Antibody recognition of a Halobaculum STAS domain-containing protein

The target is a STAS domain-containing protein from Halobaculum.

Target sequence: MSSTTPNAAPNVDRSRDGTCLRVELSGEFEAADVVTAMARARHVAEDCDAEFGVVVDVREFTARGTALAALGEWETFLRMAGATAVVRVGDDDDAVGGADRRASSIEEAERMISQ

Starting antibody Fv, numbered sequentially along each chain: VH: QVQLQQSGPRLVRPSQTLSLTCAISGDSVSSTSNVWSWIRQSPSRGLEWLGRTAYRDTWLNDYAVSVKSRITVNPDTSRNQFTLQLNSVTPEDTALYYCARALLTSIKRRRFTIFYWGQGTLVTVSS VL: QSALTQPASVSGSPGQSITISCTGTSSDLDDNYYVNWYQQHPDKAPKVLLYEDNKRASGVSSRFSGSKSGNTASLTISGLQAEDQADYHCSSENLRFRVVFGGGTKLTVL

A model of the two together, with the target as the first chain:
Amino acid sequence: MSSTTPNAAPNVDRSRDGTCLRVELSGEFEAADVVTAMARARHVAEDCDAEFGVVVDVREFTARGTALAALGEWETFLRMAGATAVVRVGDDDDAVGGADRRASSIEEAERMISQ
Amino acid sequence: QVQLQQSGPRLVRPSQTLSLTCAISGDSVSSTSNVWSWIRQSPSRGLEWLGRTAYRDTWLNDYAVSVKSRITVNPDTSRNQFTLQLNSVTPEDTALYYCARALLTSIKRRRFTIFYWGQGTLVTVSS
Amino acid sequence: QSALTQPASVSGSPGQSITISCTGTSSDLDDNYYVNWYQQHPDKAPKVLLYEDNKRASGVSSRFSGSKSGNTASLTISGLQAEDQADYHCSSENLRFRVVFGGGTKLTVL
């Protein structure tokens, strides 16, 4: 097995209008990598408006072990903590998760949140 | 003000289901500002969070890993209460059980704090 | 075993200050995760004292203060009084969004 290819590459930011938290998950994630990404997301969420949505971009995401379960736990927590919606982008999997909506693009996901 | 009143059996046999009820007054179980929790306490393990439920356009649940396979927390909007069901109990489940109401203490910090506790129900699991 | 470590007991005389520690691994307690403190008198439900590390709940005396550095949070009680004799519990919402508690500390006022 080669370890020269980038593994988990999380990116967390706010949308320009400040109404949503964007989380991009690229690469191979173990549960610990998801948890690390979520620690970063906690910081960015503190700068979001009181009512915010979450876009989780999984178009380049590969989950290993219990990583998908960890993601679902985080998505559920965000909804309990006030997220107006949690939208996954690029998820065509029928598997269980914490997201309540799916979209094919970031723009579609943000439109769903702003509605 | 908000009050939490617990009820349920105090003796449960091993392998049976422990069921407890928490009746709420002064607020609605479906209010979106609330998170409804179950916590238990024993001399050997201290306080142990079991799980929570909250209404956010739908009912959401979050359970402790140690009980996740056996626990269900059910809201009942018509009676304004929520229940704990813990299946397949053993004597290790003997504890003082509390229902509780947690609130988001800061919108920016996204943290819950338990401000309201029920009176407690001591449940003994034994033959 | 409790996810957060507290001393089993502490003691002090009236008027003294005492500190109760609460230590966890980086996944359970660090600079990014907030600690709550609860006071519990015998045969009573716990009552929140501090939340978000150092914020006092309504009606809580300024004799109670909190701090956190690294993987350790501390509750300090100054001007110790007989009514402070109780059990004290720390809690955290950890990296996996689970609520965890310390094992509890029995404070004796001598």

All structures and binding outcomes described here are predicted by a model rather than measured.

The first mutant, light R98G, removes an arginine that forms a salt bridge with target E73. The replacement is predicted to be neutral, and the starting design remains the running best. Glycine makes no lasting contact, and light F97 leaves target M38 and W74. The bridge may be dispensable because light R96 also pairs with target E73.

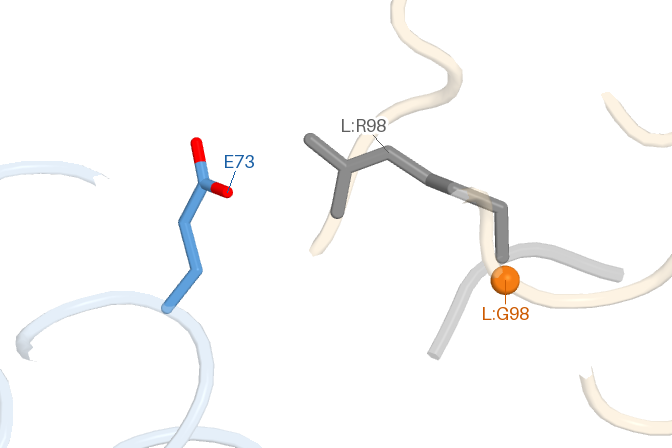
Light R98G beside target E73, with the old side chain gray, the new one orange and the target blue. These views use one predicted model apiece and draw its polar contacts as dashes; a bond that most other predictions lack is treated as absent in the text.

Heavy N34V and T58E change a residue with no stable target contact and one that grazes target R79, respectively. The pair comes out ahead in the prediction and becomes the running best. Heavy E58 lies against target R79 and forms a salt bridge with it, while heavy R109 gains contact with target E46. The new charge pair is a plausible cause, though neither replacement is tested alone.

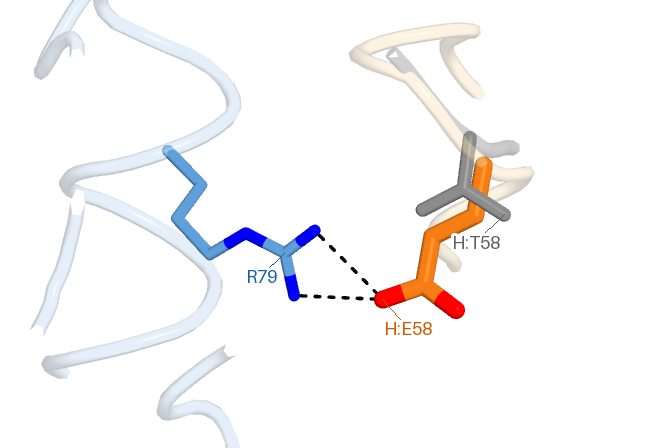
Heavy T58E beside target R79.

Heavy A54Y puts an aromatic ring in place of a CDR-H2 methyl group that touches target M80. By the model, this mutant is far less likely to bind. No reliable pose emerges, perhaps because tyrosine cannot fit where alanine sits.

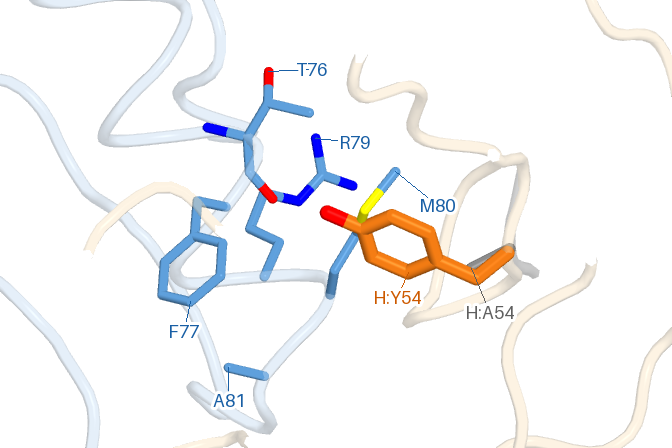
Heavy A54Y overlaid on the earlier pose, near target R79, M80 and A81.

Heavy L60W and L104I alter two leucines, the first resting on target R79 and M80, the second on target A81. Together they are expected to reduce affinity sharply. The model cannot place the antibody with confidence; either the bulk of tryptophan or the shifted branch of isoleucine could spoil a close fit.

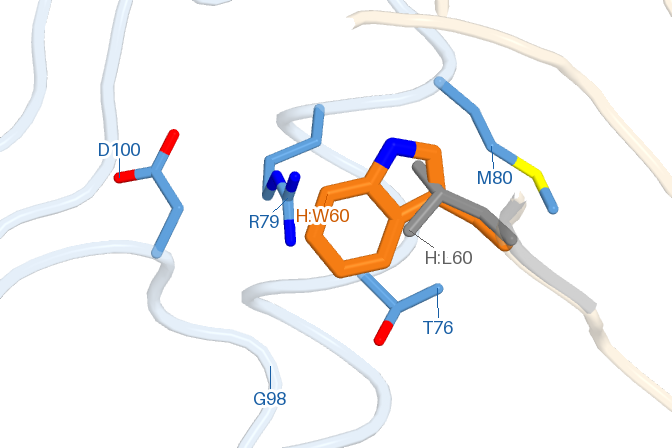
Heavy L60W overlaid on the earlier pose, near target T76, R79 and M80.

Heavy R56I replaces an arginine that lies along target R79 and M80 and hydrogen-bonds to the latter's backbone. It is predicted to be strongly deleterious, leaving no dependable pose. Isoleucine is shorter and its side chain cannot donate a hydrogen bond, suggesting that hydrophobic contact alone is insufficient here.

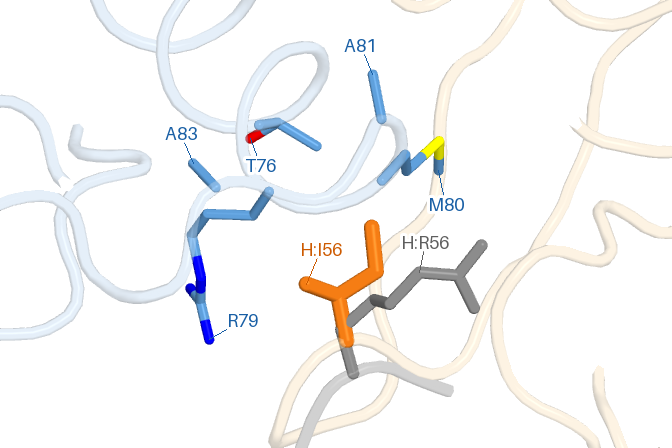
Heavy R56I overlaid on the earlier pose, near target R79, M80 and A81.

Heavy N61K and I107H change an asparagine that skims target T76 and M80 and an isoleucine that touches target A50. The modelled interaction is about as strong as before, and neither replacement is kept. Lysine skims the same residues, while histidine loses the contact, so both positions appear peripheral.

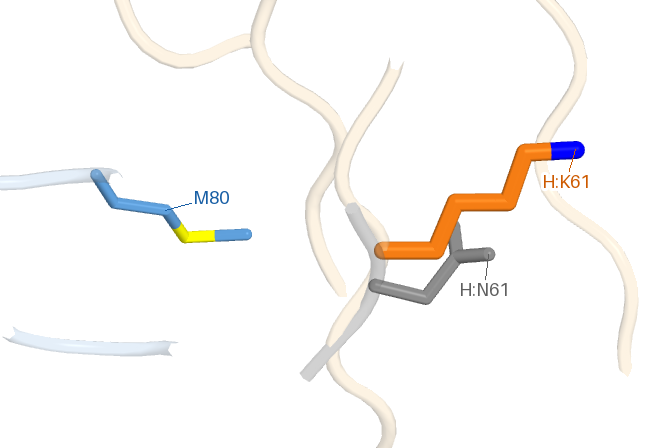
Heavy N61K beside target M80.

Heavy L60K introduces a positive charge where leucine meets target R79 and M80. The mutant falls far behind in the prediction, and its pose is uncertain. Lysine probably covers the methionine poorly and may be repelled by the arginine.

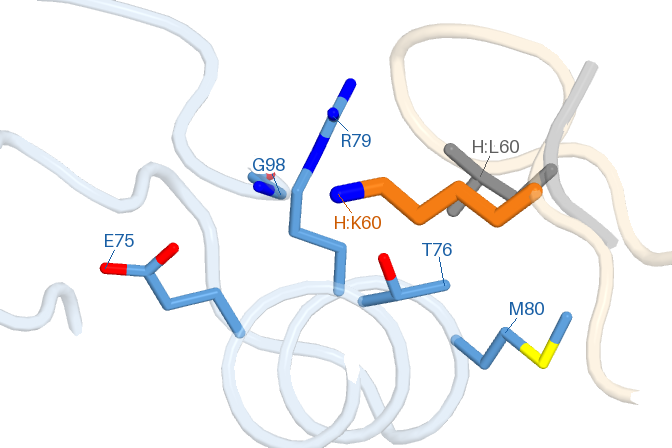
Heavy L60K overlaid on the earlier pose, near target T76, R79 and M80.

Heavy R56Q and L60K together replace two residues that contact target R79 and M80, including the hydrogen-bond donor to the M80 backbone. Predicted affinity drops steeply, with no convincing pose. Glutamine does not rescue the lysine, but its own cost is unknown because heavy L60K alone does similar damage.

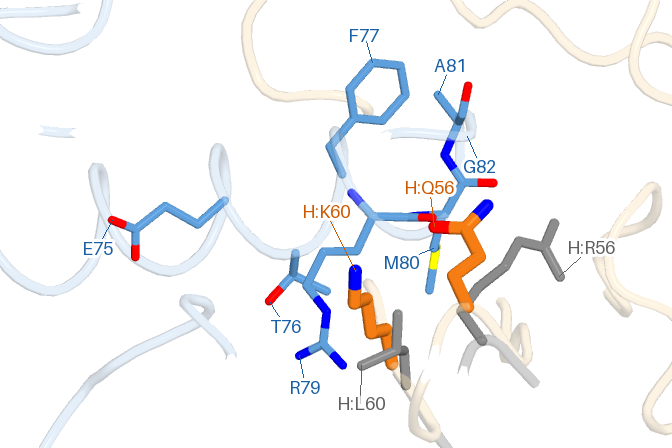
Heavy R56Q and L60K overlaid on the earlier pose, near target R79, M80 and A81.

Heavy L60V shortens the leucine on target R79 and M80, while heavy R111K replaces an arginine lying against the like-charged target R42. The modelled interaction gets weaker. Valine retains both neighbors, lysine has no lasting partner, and heavy E58 no longer lies against target R79. Looser packing may be responsible, although the two effects cannot be separated.

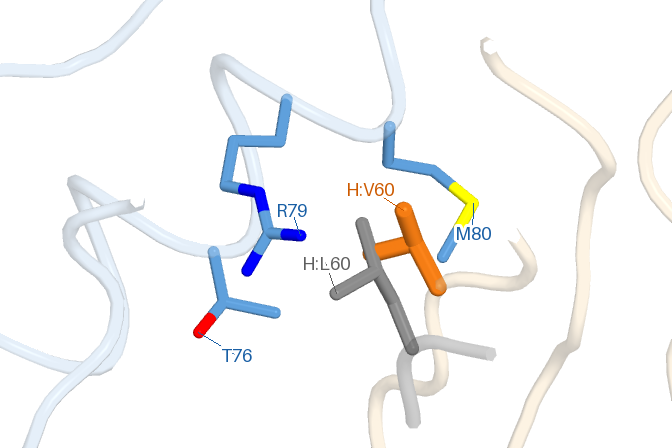
Heavy L60V beside target T76, R79 and M80.

Heavy I107P and R111Q, both in CDR-H3, replace the isoleucine on target A50 and the arginine beside target R42. This combination is expected to enhance affinity and becomes the running best. Proline makes no stable contact, and glutamine only brushes target R42. Relief of charge repulsion is a reasonable explanation, but proline may also help by restricting the loop.

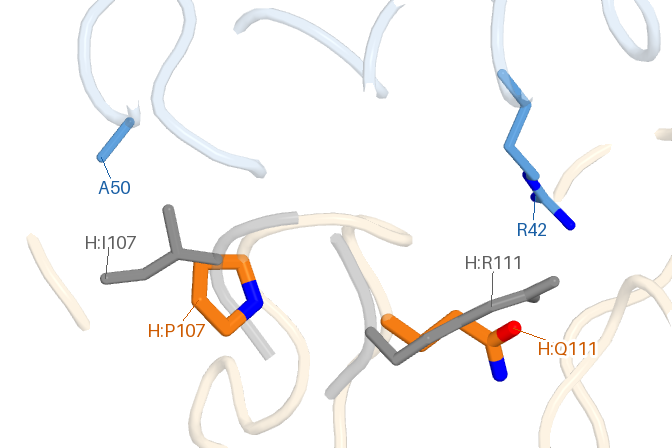
Heavy R111Q and I107P with target R42 and A50.

Heavy R109Y and light R96F put aromatic rings in place of two arginines, the first now salt-bridged to target E46, the second touching target V35. The model finds this mutant less likely to bind. Each ring keeps its neighbor, and light E93 and N94 gain backbone hydrogen bonds to target R42, but the salt bridge disappears. That loss may contribute, or a ring may simply suit one of these sites poorly.

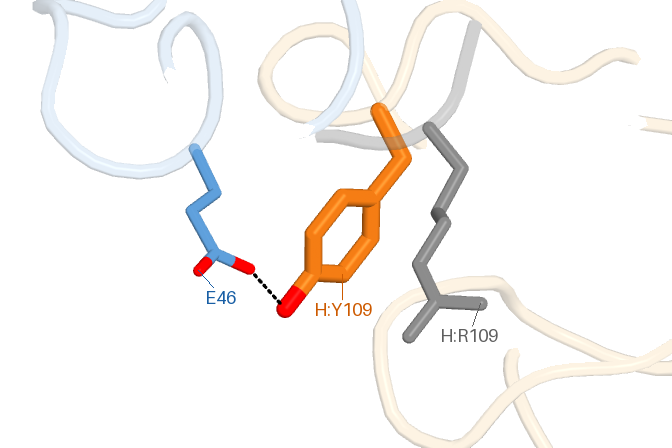
Heavy R109Y beside target E46.

Heavy L60V is next paired with light F97P. In the running best, the leucine touches target T76, R79 and M80, and the phenylalanine has no consistent partner. The pair is predicted to be deleterious. Valine reaches only target M80, and proline makes no contact, although light R96 and R98 find target T66 and F77, respectively. Both valine mutants fall behind, which suggests that leucine's reach matters, but each carries a second replacement.

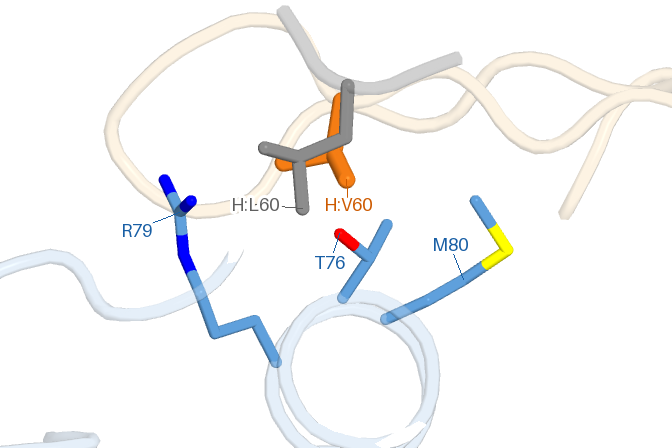
Heavy L60V with target T76, R79 and M80.

Heavy R110V and Q111D change adjacent residues. The arginine contacts target F52, F77 and A81 and hydrogen-bonds to the A81 backbone; the glutamine grazes target R42. Affinity is expected to fall. Valine keeps target F77 and A81 and bonds through its backbone to target R42, but loses the arginine's other interactions, possibly explaining the decline. Aspartate forms no steady salt bridge despite the nearby positive charge.

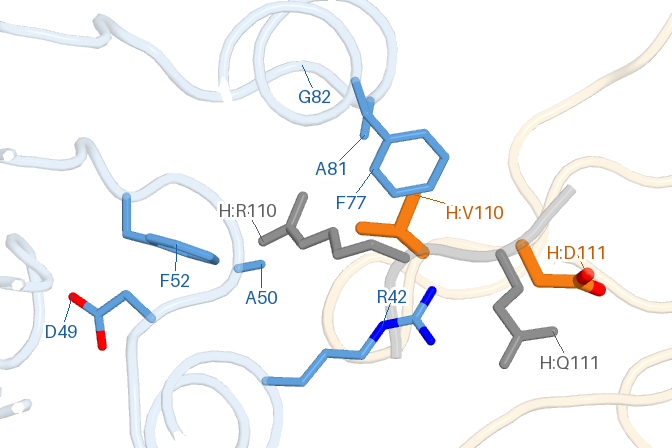
Heavy R110V and Q111D among target R42, F52, F77 and A81.

Heavy V34A trims a residue without a regular target contact, and light Y33F removes the hydroxyl from a ring resting on target R42. The prediction is essentially unchanged, so the running best stands. Phenylalanine preserves the contact, implying that the ring is enough.

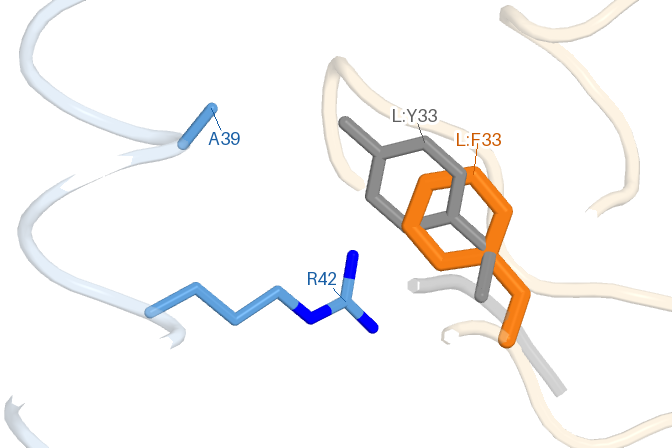
Light Y33F beside target A39 and R42.

Heavy R109L and light R96K replace the arginines that bridge to target E46 and touch target V35, respectively. The mutant comes out level in the prediction and is not kept. Leucine settles against target R42, A45, F52 and L78, with a backbone hydrogen bond to R42, while lysine only skims target V35 and M38. Heavy R110 loses target F52 and F77, so the new packing may just offset the lost contacts and bridge.

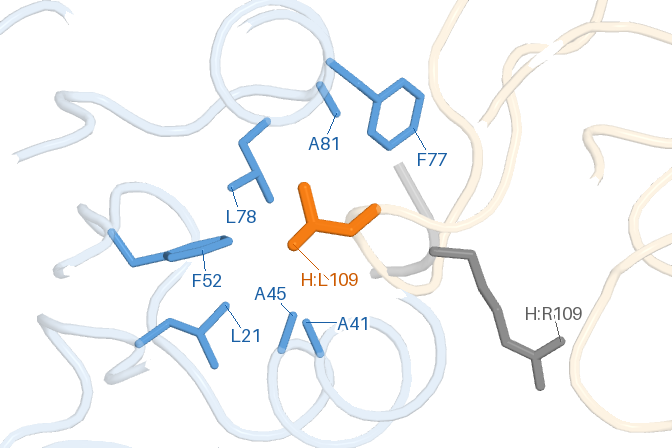
Heavy R109L among target A45, F52 and L78.

Heavy E58K reverses the charge of the residue paired with target R79. It is predicted to be neutral, and glutamate stays. Lysine bridges to target D100 instead, while heavy D57 takes over target R79, joined by a backbone hydrogen bond from heavy R56. This patch apparently offers a partner for either charge.

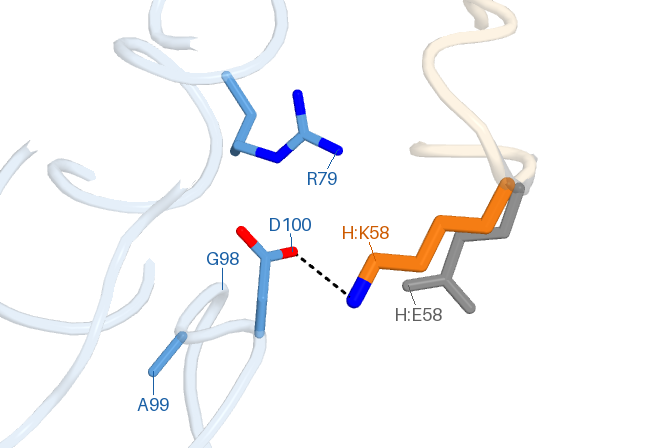
Heavy E58K with target R79 and D100.

Heavy T105P replaces a CDR-H3 threonine that has no persistent target contact. The modelled interaction gets stronger, making this the running best. Proline also stays off the target, but heavy R110 gains hydrogen bonds to the backbone of target A45 and D49, and light Y34 gains one to target E46, while heavy R52 leaves target F77. Proline probably acts indirectly, favoring a loop shape that positions other residues.

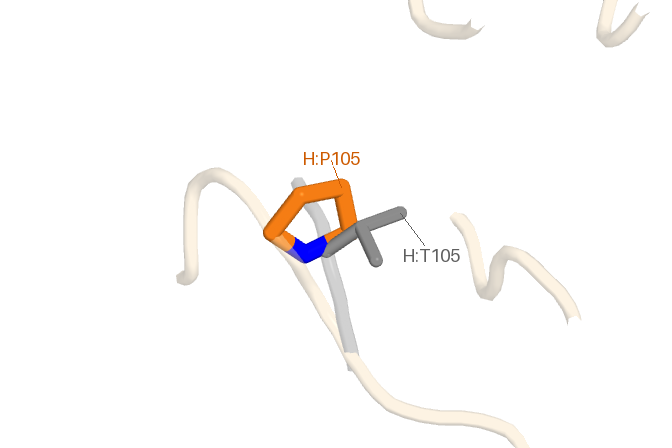
Heavy T105P, with no target residue close enough to be drawn.

The best design overall carries heavy N34V, T58E, T105P, I107P and R111Q. It comes out far ahead of the start in the prediction, with a confidently modelled interface.

Final sequence: VH: QVQLQQSGPRLVRPSQTLSLTCAISGDSVSSTSVVWSWIRQSPSRGLEWLGRTAYRDEWLNDYAVSVKSRITVNPDTSRNQFTLQLNSVTPEDTALYYCARALLPSPKRRQFTIFYWGQGTLVTVSS VL: QSALTQPASVSGSPGQSITISCTGTSSDLDDNYYVNWYQQHPDKAPKVLLYEDNKRASGVSSRFSGSKSGNTASLTISGLQAEDQADYHCSSENLRFRVVFGGGTKLTVL

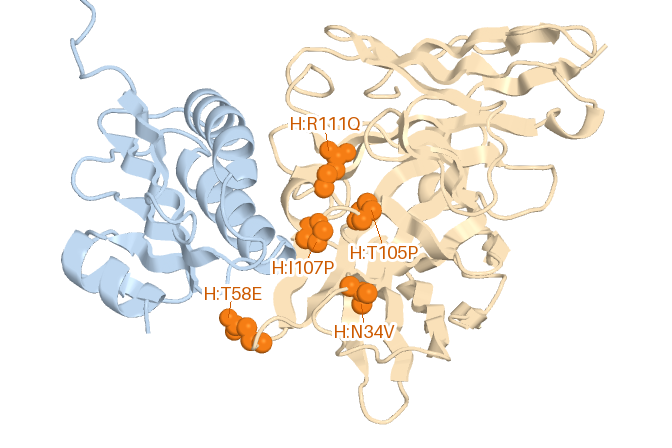
The final complex, with the target pale blue, the antibody pale orange and side chains that differ from the start as orange spheres.

The predictions favor a close fit around target R79, M80 and A81: a small side chain at heavy 54, a hydrogen-bonding arginine at heavy 56, leucine at heavy 60 and a charged residue of either sign at heavy 58. In CDR-H3, aromatic heavy F112 covers target F77, M80 and A81, though it is never varied, and the long heavy R110 reaches both nonpolar side chains and the target backbone. The model prefers this loop with proline at heavy 105 and, as a pair, proline at heavy 107 and uncharged glutamine at heavy 111. The light chain adds a ring at position 33 against target R42 and salt bridges to target E73, of which the one from light R98 seems optional.

The predictions argue most strongly against a bulky ring at heavy 54, a short hydrophobe at heavy 56 and a positive charge at heavy 60. Resizing heavy L60, shortening heavy R110 and placing rings at heavy 109 and light 96 also look unfavorable, although that evidence comes only from paired replacements.